# A Minibinder Against a PsbP C-terminal Domain-Containing Protein, Step by Step

The most distinctive residue of this site is a methionine in the middle of a β-strand, with another methionine two positions before it and a third two positions after. Side chains two apart on a strand tend to point the same way, so the three could offer a binder a flexible, greasy stripe.

They belong to the target, a PsbP C-terminal domain-containing protein from Flavobacteriaceae. The structures and binding effects described here were all calculated, and none was measured.

Target sequence: MKLTLIVLAFLLSATTVQAQEWEVYKNETLEFRAAYPDTPEKTVQKVSTAVGELDMHMIMYAPSSGDDNAVYSVIRSDYPKGQFEGADSEMYTKVLDGAVEGARSNLEGILIFDKTVTFNGFPGRNIKIEITGAYVYMNAILAYNTMFITQVICSTEKDNNTSIQKFLNSFDIIKIRGY

Starting binder, a 64-residue minibinder: MDDEEASFFGFPPDDKLAAQLRRLLRRLERRYEEREENGDGDGDDADDFILLIFIPVLRFVLRR

A model of the two together, with the target as the first chain:
Amino acid sequence: MKLTLIVLAFLLSATTVQAQEWEVYKNETLEFRAAYPDTPEKTVQKVSTAVGELDMHMIMYAPSSGDDNAVYSVIRSDYPKGQFEGADSEMYTKVLDGAVEGARSNLEGILIFDKTVTFNGFPGRNIKIEITGAYVYMNAILAYNTMFITQVICSTEKDNNTSIQKFLNSFDIIKIRGY
Amino acid sequence: MDDEEASFFGFPPDDKLAAQLRRLLRRLERRYEEREENGDGDGDDADDFILLIFIPVLRFVLRR
Repeated sequence: MKLTLIVLAFLLSATTVQAQEWEVYKNETLEFRAAYPDTPEKTVQKVSTAVGELDMHMIMYAPSSGDDNAVYSVIRSDYPKGQFEGADSEMYTKVLDGAVEGARSNLEGILIFDKTVTFNGFPGRNIKIEITGAYVYMNAILAYNTMFITQVICSTEKDNNTSIQKFLNSFDIIKIRGY
Repeated sequence: MDDEEASFFGFPPDDKLAAQLRRLLRRLERRYEEREENGDGDGDDADDFILLIFIPVLRFVLRR
């Protein structure tokens, strides 16, 4: 019995389904790369804010079927450089605190965790927000005056699926500064 | 078929998430419209940026 079960488990491991190869998206102008399950769509939206018009660059993939998640997104927007002249770690922390609370309050959600992290030496936050029927995983990364937001949304039933961290861990900043 | 019949047939069990996200999107859009109507002085500049992120993300998710 036990030996038969061990052999069967080994045979099942030998027949493992091949993982679908994700597409690495690299954007030299926006200075990031990330792996998406399929080709993302690129859009730019101009938004009016108290500090002026900003460009919001959005690179997003929303699977039509057969995926555990509803969307994979990378968003970049640049604040005016004057907002960060003389900035220290306290100011970066305040901006990131605002982004986290803004995300929670606008989603009308519950903050499950909020971890202070660094991405390529830049300050960031790794958060999870629960909303009705879904989880929103988000990283906010502040590279000088550039805000990157990475995001995955899944239904409650699909929480902890392996694609969440596969996407979030694939994000990398190629070159912010270093002309 | 009219829009009500299409909506009835368009509610399979696997669309539960889409319905919940659409309700959230409508609330975010209403909040954004109210901010525009009030003009200045509401003091929610950090909320503006975050609100401006989630509206287009949800629209993208729901347009398919």

The central methionine is Met58, flanked by Met56 and Met60. Around them the target presented more greasy strand residues, including Val71, Ile75 and Ile149, and a helix with small residues at Gly98, Ala99, Gly102 and Ala103. Charge was sparser, with Glu41 on a strand and Glu108 in a loop.

The starting binder met this surface with two helices. On helix 2, Leu17, Leu21 and Leu24 lay along one side, while Arg27 and Arg31 formed salt bridges with target Glu108. Helix 3 supplied most of the greasy contact, and its Arg63 paired with target Glu41. Each step below changed one or more binder residues and was compared with the incumbent, the best design up to that point.

## Step 1: Positions 40 and 45

The substitutions were aspartate 40 to phenylalanine, in the loop before helix 3, and aspartate 45 to glutamine, near the start of that helix. Asp40 had no steady contact with the target, and Asp45 only grazed target Ala50.

The pair gave a predicted gain and became the incumbent. Phe40 now rested against target Thr49, while Gln45 still touched Ala50 only lightly. A likely reason is that phenylalanine brought greasy surface to a position that had been idle, though the loss of two negative charges may also have helped. The two effects were not separated.

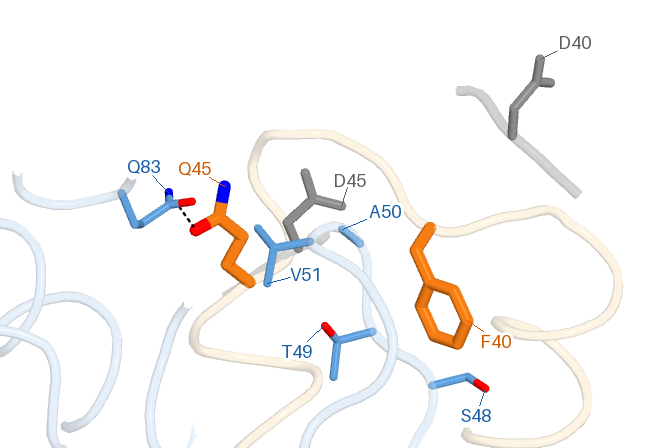
Aspartate 40 to phenylalanine and aspartate 45 to glutamine, near target Ser48, Thr49, Ala50, Val51 and Gln83, with old side chains in gray, new ones in orange and target residues in blue. Throughout, dashed lines are the polar contacts of just the one model drawn; some don't hold up in repeat predictions, and the text doesn't count them.

## Step 2: Positions 50 and 61

Next came isoleucine 50 to glutamine and valine 61 to alanine, both on helix 3. Ile50 lay against target Ala99, Gly102 and Ala103, and Val61 against target Val71.

The new design was expected to be a stronger binder, and both substitutions were carried forward. Gln50 and Ala61 kept the same target neighbors as the residues they replaced. Elsewhere, binder Leu21 gained contact with target Ile153 and binder Asp47 gained a hydrogen bond to target Ser105, while binder Ile53 let go of target Ile75. These small shifts do not clearly explain the gain.

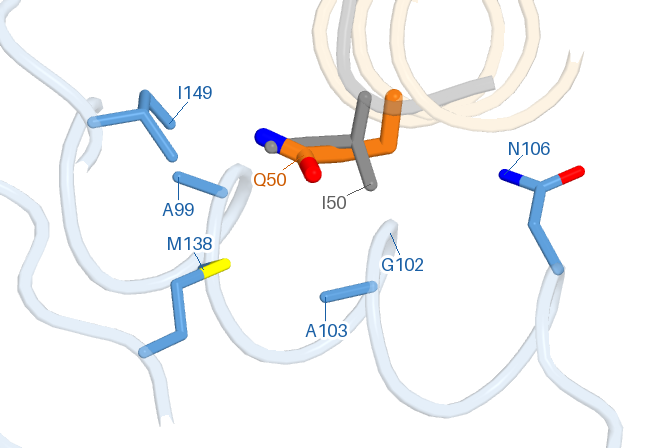
Isoleucine 50 to glutamine, near target Ala99, Gly102, Ala103, Asn106, Met138 and Ile149.

## Step 3: Positions 40 and 60

Phenylalanine 40 to asparagine was tried with phenylalanine 60 to isoleucine. In the incumbent, Phe40 made slight contact with target Ser48. Phe60, near the end of helix 3, packed against target Glu41, Met60, Tyr61 and Ala62.

A large predicted loss followed, so the incumbent stayed. The model no longer placed the binder reliably, which leaves no new contacts to describe. Isoleucine is smaller than phenylalanine and has no aromatic ring, so it may have covered this patch poorly, but the change at position 40 could have contributed too.

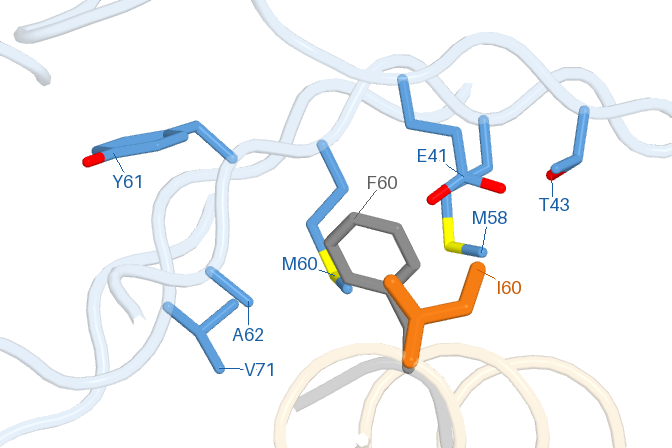
Phenylalanine 60 to isoleucine, near target Glu41, Thr43, Met58, Met60, Tyr61, Ala62 and Val71.

## Step 4: Positions 15 and 17

Two substitutions on helix 2 were made together: aspartate 15 to glutamate and leucine 17 to glycine. Asp15 had no steady target contact, whereas Leu17 sat against target Ser155.

This version scored far below the incumbent and was dropped. Again the model gave no trustworthy placement, so the new contacts are unknown. Glycine has no side chain with which to replace leucine's greasy surface, and that is the likelier cause, since aspartate and glutamate carry the same charge.

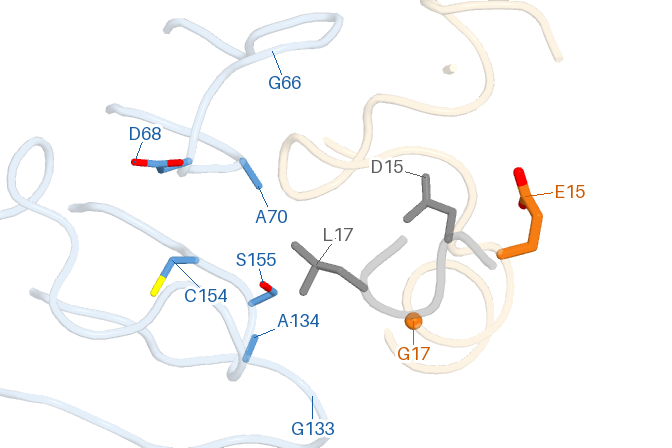
Aspartate 15 to glutamate and leucine 17 to glycine, near target Gly66, Asp68, Ala70, Gly133, Ala134, Cys154 and Ser155.

## Step 5: Positions 17 and 24

Here the substitutions were leucine 17 to isoleucine and leucine 24 to methionine. Leu17 packed against target Ser155, and Leu24, two helical turns further along, against target Leu107.

The pair was expected to reduce affinity greatly, and the incumbent was kept. Yet Ile17 still met Ser155, and Met24 touched target Ile131 as well as Leu107. Binder Phe49 and Ile53 also picked up target Met147 and Ile75, respectively. Against that, binder Leu21 lost target Ile153 and binder Gln45 lost target Ala50. Such a mixed exchange does not account for so large a loss.

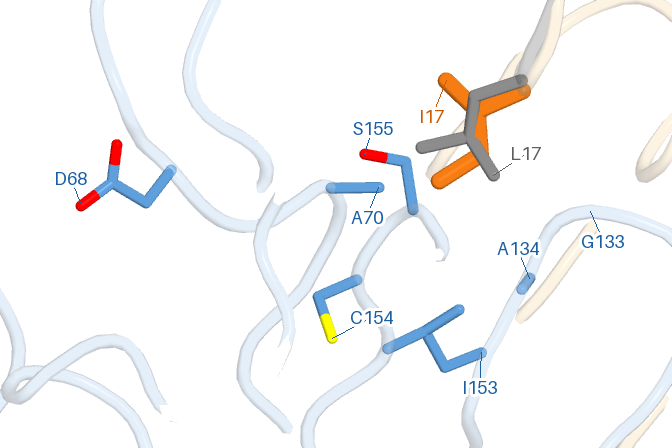
Leucine 17 to isoleucine, near target Asp68, Ala70, Gly133, Ala134, Ile153, Cys154 and Ser155.

## Step 6: Positions 47 and 50

Aspartate 47 to phenylalanine was combined with glutamine 50 to leucine. Asp47 made a hydrogen bond to target Ser105 through its side chain and another to target Asn106 through its backbone. Gln50 packed against target Ala99, Gly102 and Ala103.

The prediction barely moved, and neither substitution was adopted. Phe47 spread over target Glu101, Gly102 and Ser105 while keeping the backbone bond, and Leu50 added target Met138 to its earlier neighbors. Binder Ile53 regained target Ile75, but binder Leu21 lost Ile153. The extra greasy contact may have been offset by the loss of the side-chain hydrogen bond at position 47.

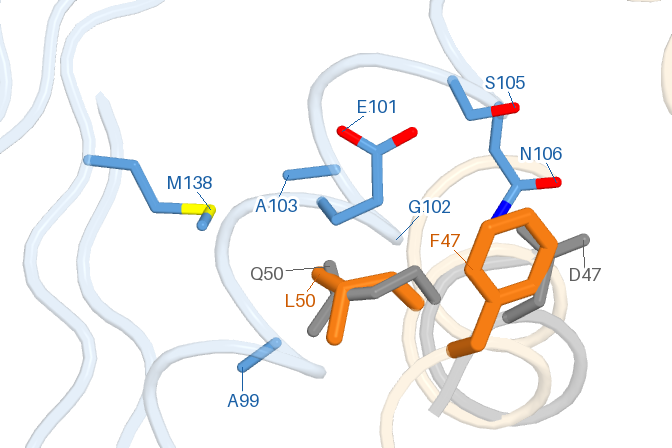
Aspartate 47 to phenylalanine and glutamine 50 to leucine, near target Ala99, Glu101, Gly102, Ala103, Ser105, Asn106 and Met138.

## Step 7: Position 47

Position 47 was then changed alone, from aspartate to serine. The incumbent's Asp47 still had its side-chain bond to target Ser105 and its backbone bond to target Asn106.

Serine scored above the incumbent and took its place. Its backbone kept the bond to Asn106, and a further hydrogen bond formed to the same target residue, in place of the one to Ser105. Binder Arg31 also packed against Asn106. Serine is small, polar and uncharged, so it probably kept the useful polarity here without aspartate's negative charge. With no other substitution present, the gain can be assigned to this one.

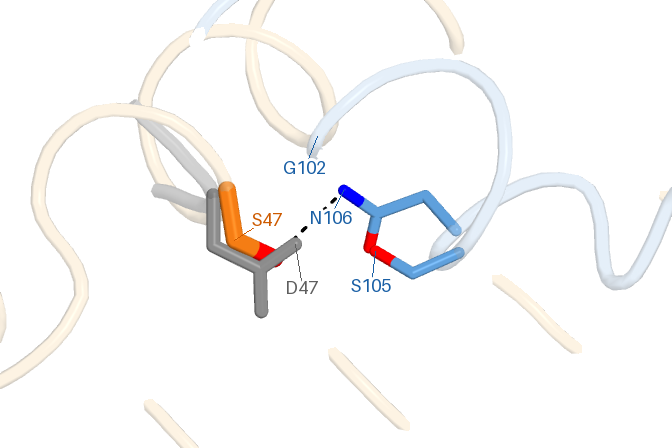
Aspartate 47 to serine, near target Gly102, Ser105 and Asn106.

## Step 8: Positions 20 and 60

The next pair was glutamine 20 to histidine, on helix 2, and phenylalanine 60 to leucine. Gln20 lay against target Thr132, and Phe60 held its patch of target Glu41, Met60, Tyr61 and Ala62.

Binding was predicted to be far weaker, so both were set aside. His20 still met Thr132, but Leu60 kept only Met60. Binder Arg31 and Ala61 also lost their packing on target Asn106 and Val71. Leucine, smaller and not aromatic, probably could not cover what phenylalanine had covered, although histidine 20 was not tested separately.

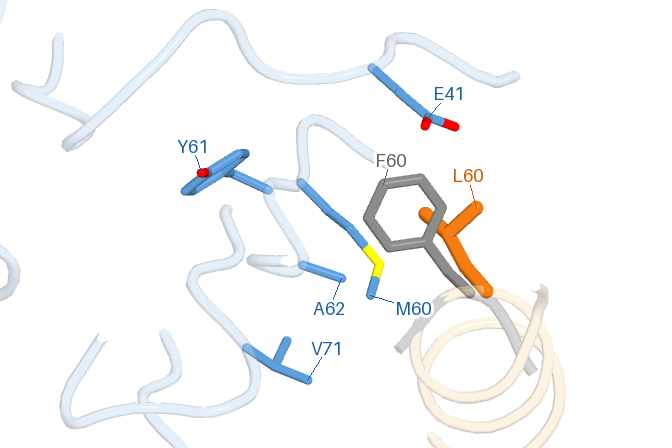
Phenylalanine 60 to leucine, near target Glu41, Met60, Tyr61, Ala62 and Val71.

## Step 9: Position 21

Leucine 21 to valine was a single substitution on helix 2. Leu21 packed against target Ile153.

It brought a predicted loss, and leucine was retained. Val21 had no steady target contact, and binder Ala61's new packing on target Ala70 did not make up for it. Valine is the shorter side chain and probably fell short of Ile153. Because nothing else was changed, the loss belongs to this substitution.

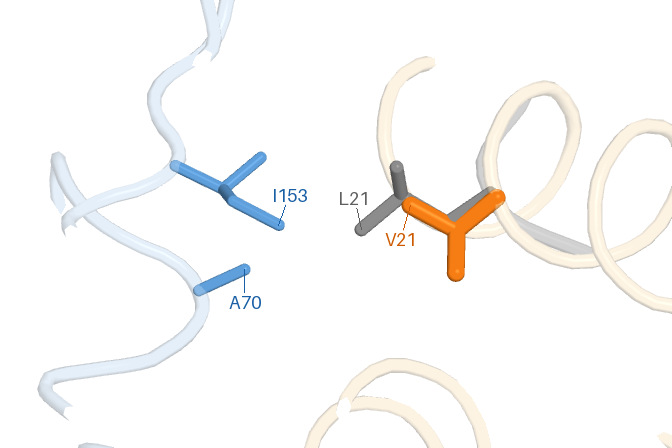
Leucine 21 to valine, near target Ala70 and Ile153.

## Step 10: Positions 49 and 53

Two helix 3 residues were replaced: phenylalanine 49 by leucine and isoleucine 53 by asparagine. Phe49 packed against target Ser77, and Ile53 against target Met56.

The result was close to a tie, and the incumbent remained. Leu49 reached target Tyr79 and Met147 as well as Ser77, while Asn53 exchanged Met56 for target Ile75. Nearby, binder Gln45 formed a hydrogen bond to target Gln83, and binder Ala46 packed against target Val95 and Ala99. Leucine's wider contacts may have balanced the cost of placing a polar asparagine among greasy residues.

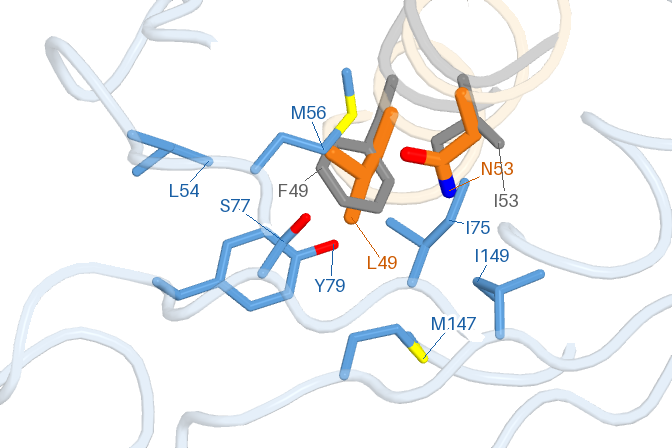
Phenylalanine 49 to leucine and isoleucine 53 to asparagine, near target Leu54, Met56, Ile75, Ser77, Tyr79, Met147 and Ile149.

## Step 11: Positions 31, 53 and 56

Three substitutions arrived together: arginine 31 to lysine, isoleucine 53 to leucine and proline 56 to threonine. Arg31 was well engaged, with side-chain hydrogen bonds to the backbone of target Ser105 and Asn106, another bond to Asn106, packing on that residue and a salt bridge with target Glu108. Ile53 touched target Met56, and Pro56 touched target Met58.

The trio was expected to enhance affinity, and all three were carried forward. Lys31 made only light contact with Ser105, Asn106 and Glu108. Leu53, however, packed against target Ile75 and Ile149 as well as Met56, Thr56 stayed on Met58, and binder Gln45 gained target Thr49. Leucine's broader greasy contact may have outweighed what was lost at position 31, but the credit cannot be divided.

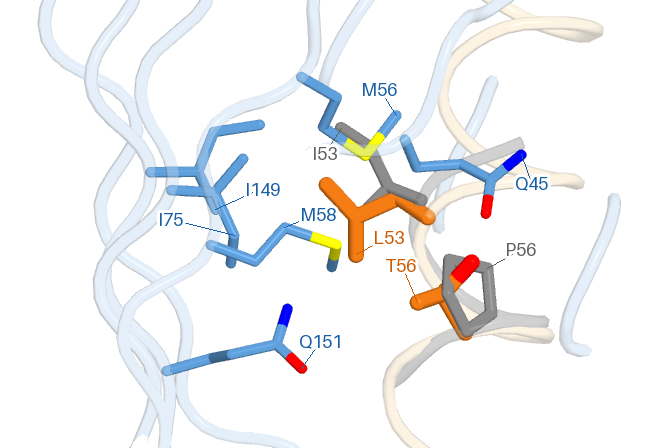
Isoleucine 53 to leucine and proline 56 to threonine, near target Gln45, Met56, Met58, Ile75, Ile149 and Gln151.

## Step 12: Positions 46 and 52

Alanine 46 to glutamate was paired with leucine 52 to glutamine. Ala46 lay against target Gly98, and Leu52 against target Gln45 and Val47.

The pair scored above the incumbent and replaced it. Glu46 formed a hydrogen bond to target Tyr79 and packed on both Gly98 and Ala99. Gln52 stayed on Val47, and its side chain bonded to the backbone of target Ser48. On helix 2, binder Arg27 bonded to the backbone of target Leu107 and packed on Glu108, and Lys31 bonded to Asn106. The two new polar side chains could form hydrogen bonds that alanine and leucine could not, which probably helped, though their shares are unknown.

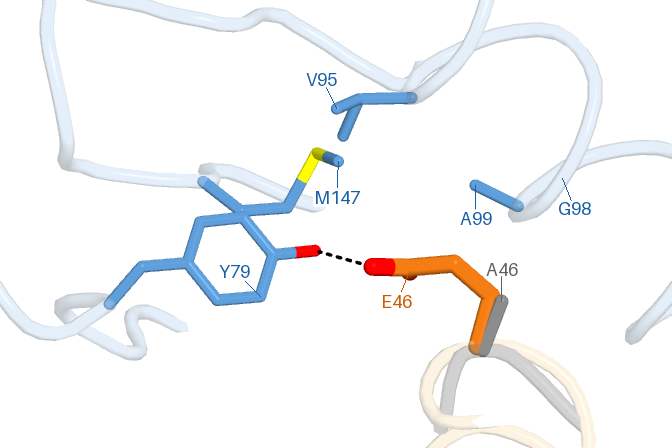
Alanine 46 to glutamate, near target Tyr79, Val95, Gly98, Ala99 and Met147.

## Step 13: Position 57

Valine 57 to threonine was made alone. Val57 packed against target Met60 and Val71.

Threonine was predicted to perform about as well as valine, and valine was kept. Thr57 stayed on Val71 and gained a hydrogen bond to target Gln151, but left Met60. On helix 2, Lys31 exchanged its bond to target Asn106 for a salt bridge with Glu108, while Arg27 lost its bond to Leu107 and its packing on Glu108. A polar contact seems to have been traded for a greasy one at little net cost.

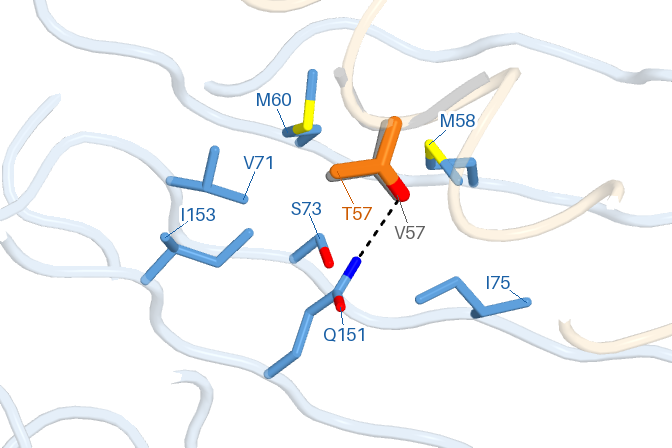
Valine 57 to threonine, near target Met58, Met60, Val71, Ser73, Ile75, Gln151 and Ile153.

## Step 14: Positions 17, 48 and 61

This step joined leucine 17 to asparagine, aspartate 48 to serine and alanine 61 to histidine. Leu17 packed on target Ser155, Asp48 grazed target Ser48, and Ala61 packed on target Val71.

The combination was expected to be a weaker binder, and none of it was kept. Asn17 only brushed target Gly133, Ser155 and Glu157, and binder Ser48 made equally light contact with target Ser48 and Thr49. His61 left Val71 for Ala70, bonding to its backbone. Asparagine is more polar than leucine and may have held this edge less well, but three changes at once leave the cause open.

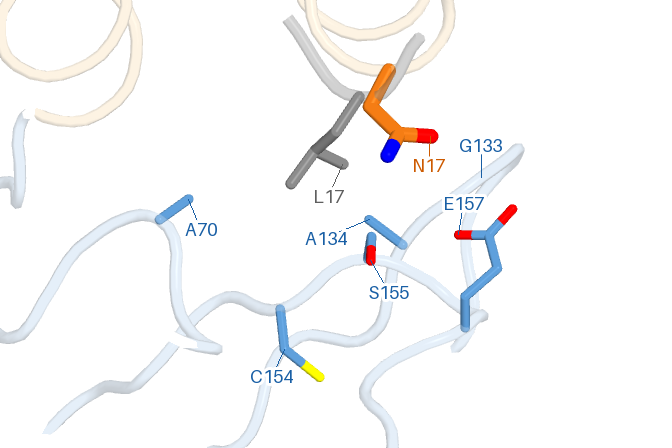
Leucine 17 to asparagine, near target Ala70, Gly133, Ala134, Cys154, Ser155 and Glu157.

## Step 15: Positions 53, 61 and 64

Leucine 53 to asparagine, alanine 61 to isoleucine and arginine 64 to lysine were tried together. Leu53 packed on target Met56, Ile75 and Ile149, Ala61 on target Val71, and Arg64 had no steady contact.

No clear change was predicted, and the incumbent held. Asn53 kept only Ile75 but gained a hydrogen bond to target Gln151. Ile61 covered Ala70 as well as Val71, and Lys64 remained without steady contact. Isoleucine's added greasy surface may have offset the packing lost at position 53.

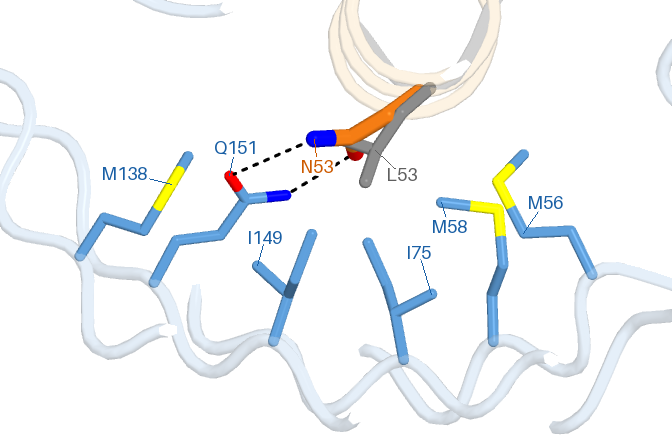
Leucine 53 to asparagine, near target Met56, Met58, Ile75, Met138, Ile149 and Gln151.

## Step 16: Positions 58 and 61

Leucine 58 to phenylalanine was combined with alanine 61 to isoleucine. Leu58 only brushed target Ile153, and Ala61 sat on target Val71.

The design scored level with the incumbent, which was retained. Phe58 packed against target Leu107, and Ile61 again covered Ala70 and Val71. Binder Val57, however, lost both Met60 and Val71. The larger side chains seem to have gained greasy contact in one place and given it up in another.

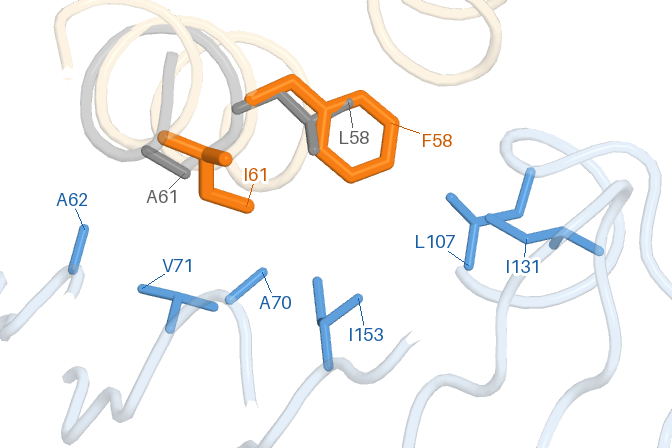
Leucine 58 to phenylalanine and alanine 61 to isoleucine, near target Ala62, Ala70, Val71, Leu107, Ile131 and Ile153.

## Step 17: Positions 40, 50 and 60

The three substitutions were phenylalanine 40 to asparagine, glutamine 50 to tyrosine and phenylalanine 60 to tryptophan. Phe40 now packed on target Ser48 and Thr49 and shared a backbone-to-backbone hydrogen bond with Ala50. Gln50 sat on target Ala99, Gly102 and Ala103. Phe60 covered target Glu41, Met60, Tyr61, Ala62 and Val71.

A large predicted loss resulted, and all three were rejected. Asn40 had no steady contact. Tyr50 exchanged Ala103 for target Ile149, and Trp60 kept only Glu41 and Met60. Tryptophan is aromatic but larger than phenylalanine, so it may have fitted this patch poorly. The damage could equally have come from the other two positions.

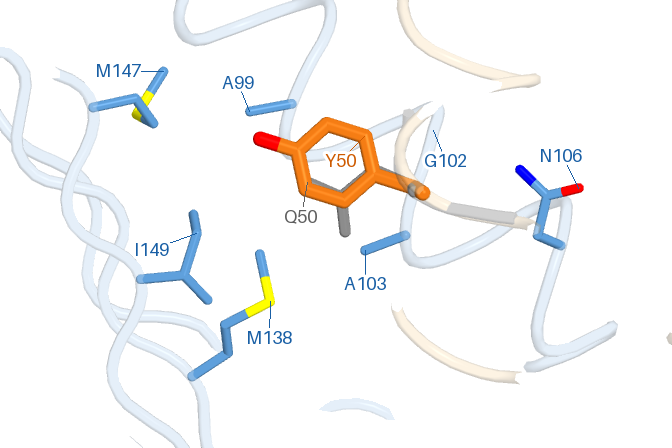
Glutamine 50 to tyrosine, near target Ala99, Gly102, Ala103, Asn106, Met138, Met147 and Ile149.

## Step 18: Positions 52 and 61

Glutamine 52 to tyrosine was made with alanine 61 to tryptophan. Gln52 packed on target Val47 and bonded through its side chain to the backbone of target Ser48. Ala61 packed on target Val71.

The pair was expected to reduce affinity, and the incumbent stood. Tyr52 bonded to target Gln45 and packed on Gln45, Val47 and Met56, but lost Ser48. Trp61 left Val71 for Ala70, bonding to its backbone. Binder Arg27 also lost its bond to target Leu107 and its packing on Glu108. Both new side chains were much bulkier, which may have disturbed the fit despite the contacts they gained.

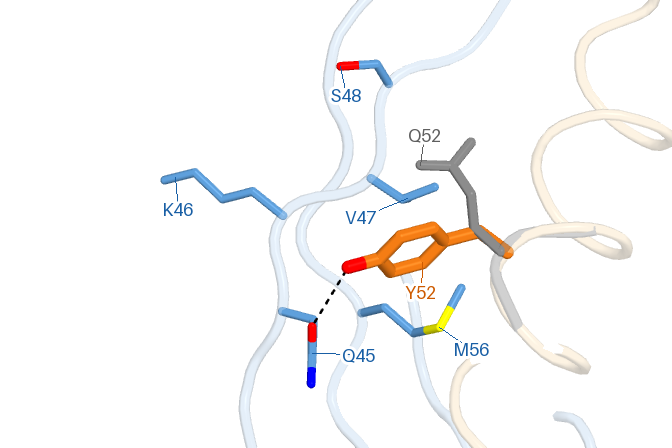
Glutamine 52 to tyrosine, near target Gln45, Lys46, Val47, Ser48 and Met56.

## The best design

The best design overall was the one adopted at step 12, and its predicted improvement over the starting binder was large.

Final binder sequence: MDDEEASFFGFPPDDKLAAQLRRLLRRLERKYEEREENGFGDGDQESDFQLQLFITVLRFALRR

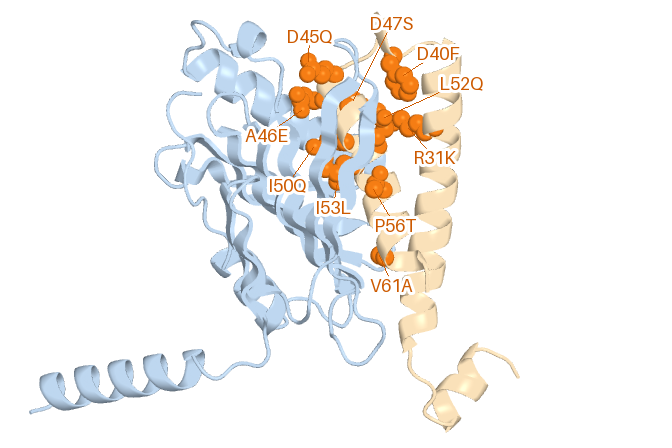
The whole final complex, with the target in pale blue, the binder in pale orange and the side chains that differ from the start as orange spheres.

## What this target wants from a binder

The predictions favored a greasy core with polar contacts placed around it. Phenylalanine at binder position 60, over target Met60 and its neighbors, looked hardest to replace. Isoleucine, leucine and tryptophan each came with a large loss, though always alongside other substitutions. Phenylalanine at position 40 was also favored, but asparagine there was tried only together with changes at position 60.

On helix 2, leucine at position 21 had the clearest support, because shortening it to valine was harmful by itself. Leucine at position 17 was favored over glycine, isoleucine and asparagine, though never in isolation. On helix 3, leucine at position 53 suited the greasy strands, yet asparagine came out level twice in mixed company. Position 57 accepted valine or threonine.

Polar side chains were favored where they could reach a partner. Serine at position 47 beat aspartate in a clean comparison. Glutamate at 46 and glutamine at 52, adopted together, met target Tyr79 and the backbone of target Ser48. Negative charge was therefore not bad everywhere, only poorly suited to position 47. Arginine at 27 and 63 faced target Glu108 and Glu41, a sensible match of charges, but neither was ever varied.

The predictions advised against shrinking the side chains at positions 21 and 60, and against assuming that bigger is better. At position 61, alanine was kept: isoleucine was neutral, while histidine and tryptophan appeared only in weaker combinations. Tyrosine at 50 or 52 fared no better, again with other changes present.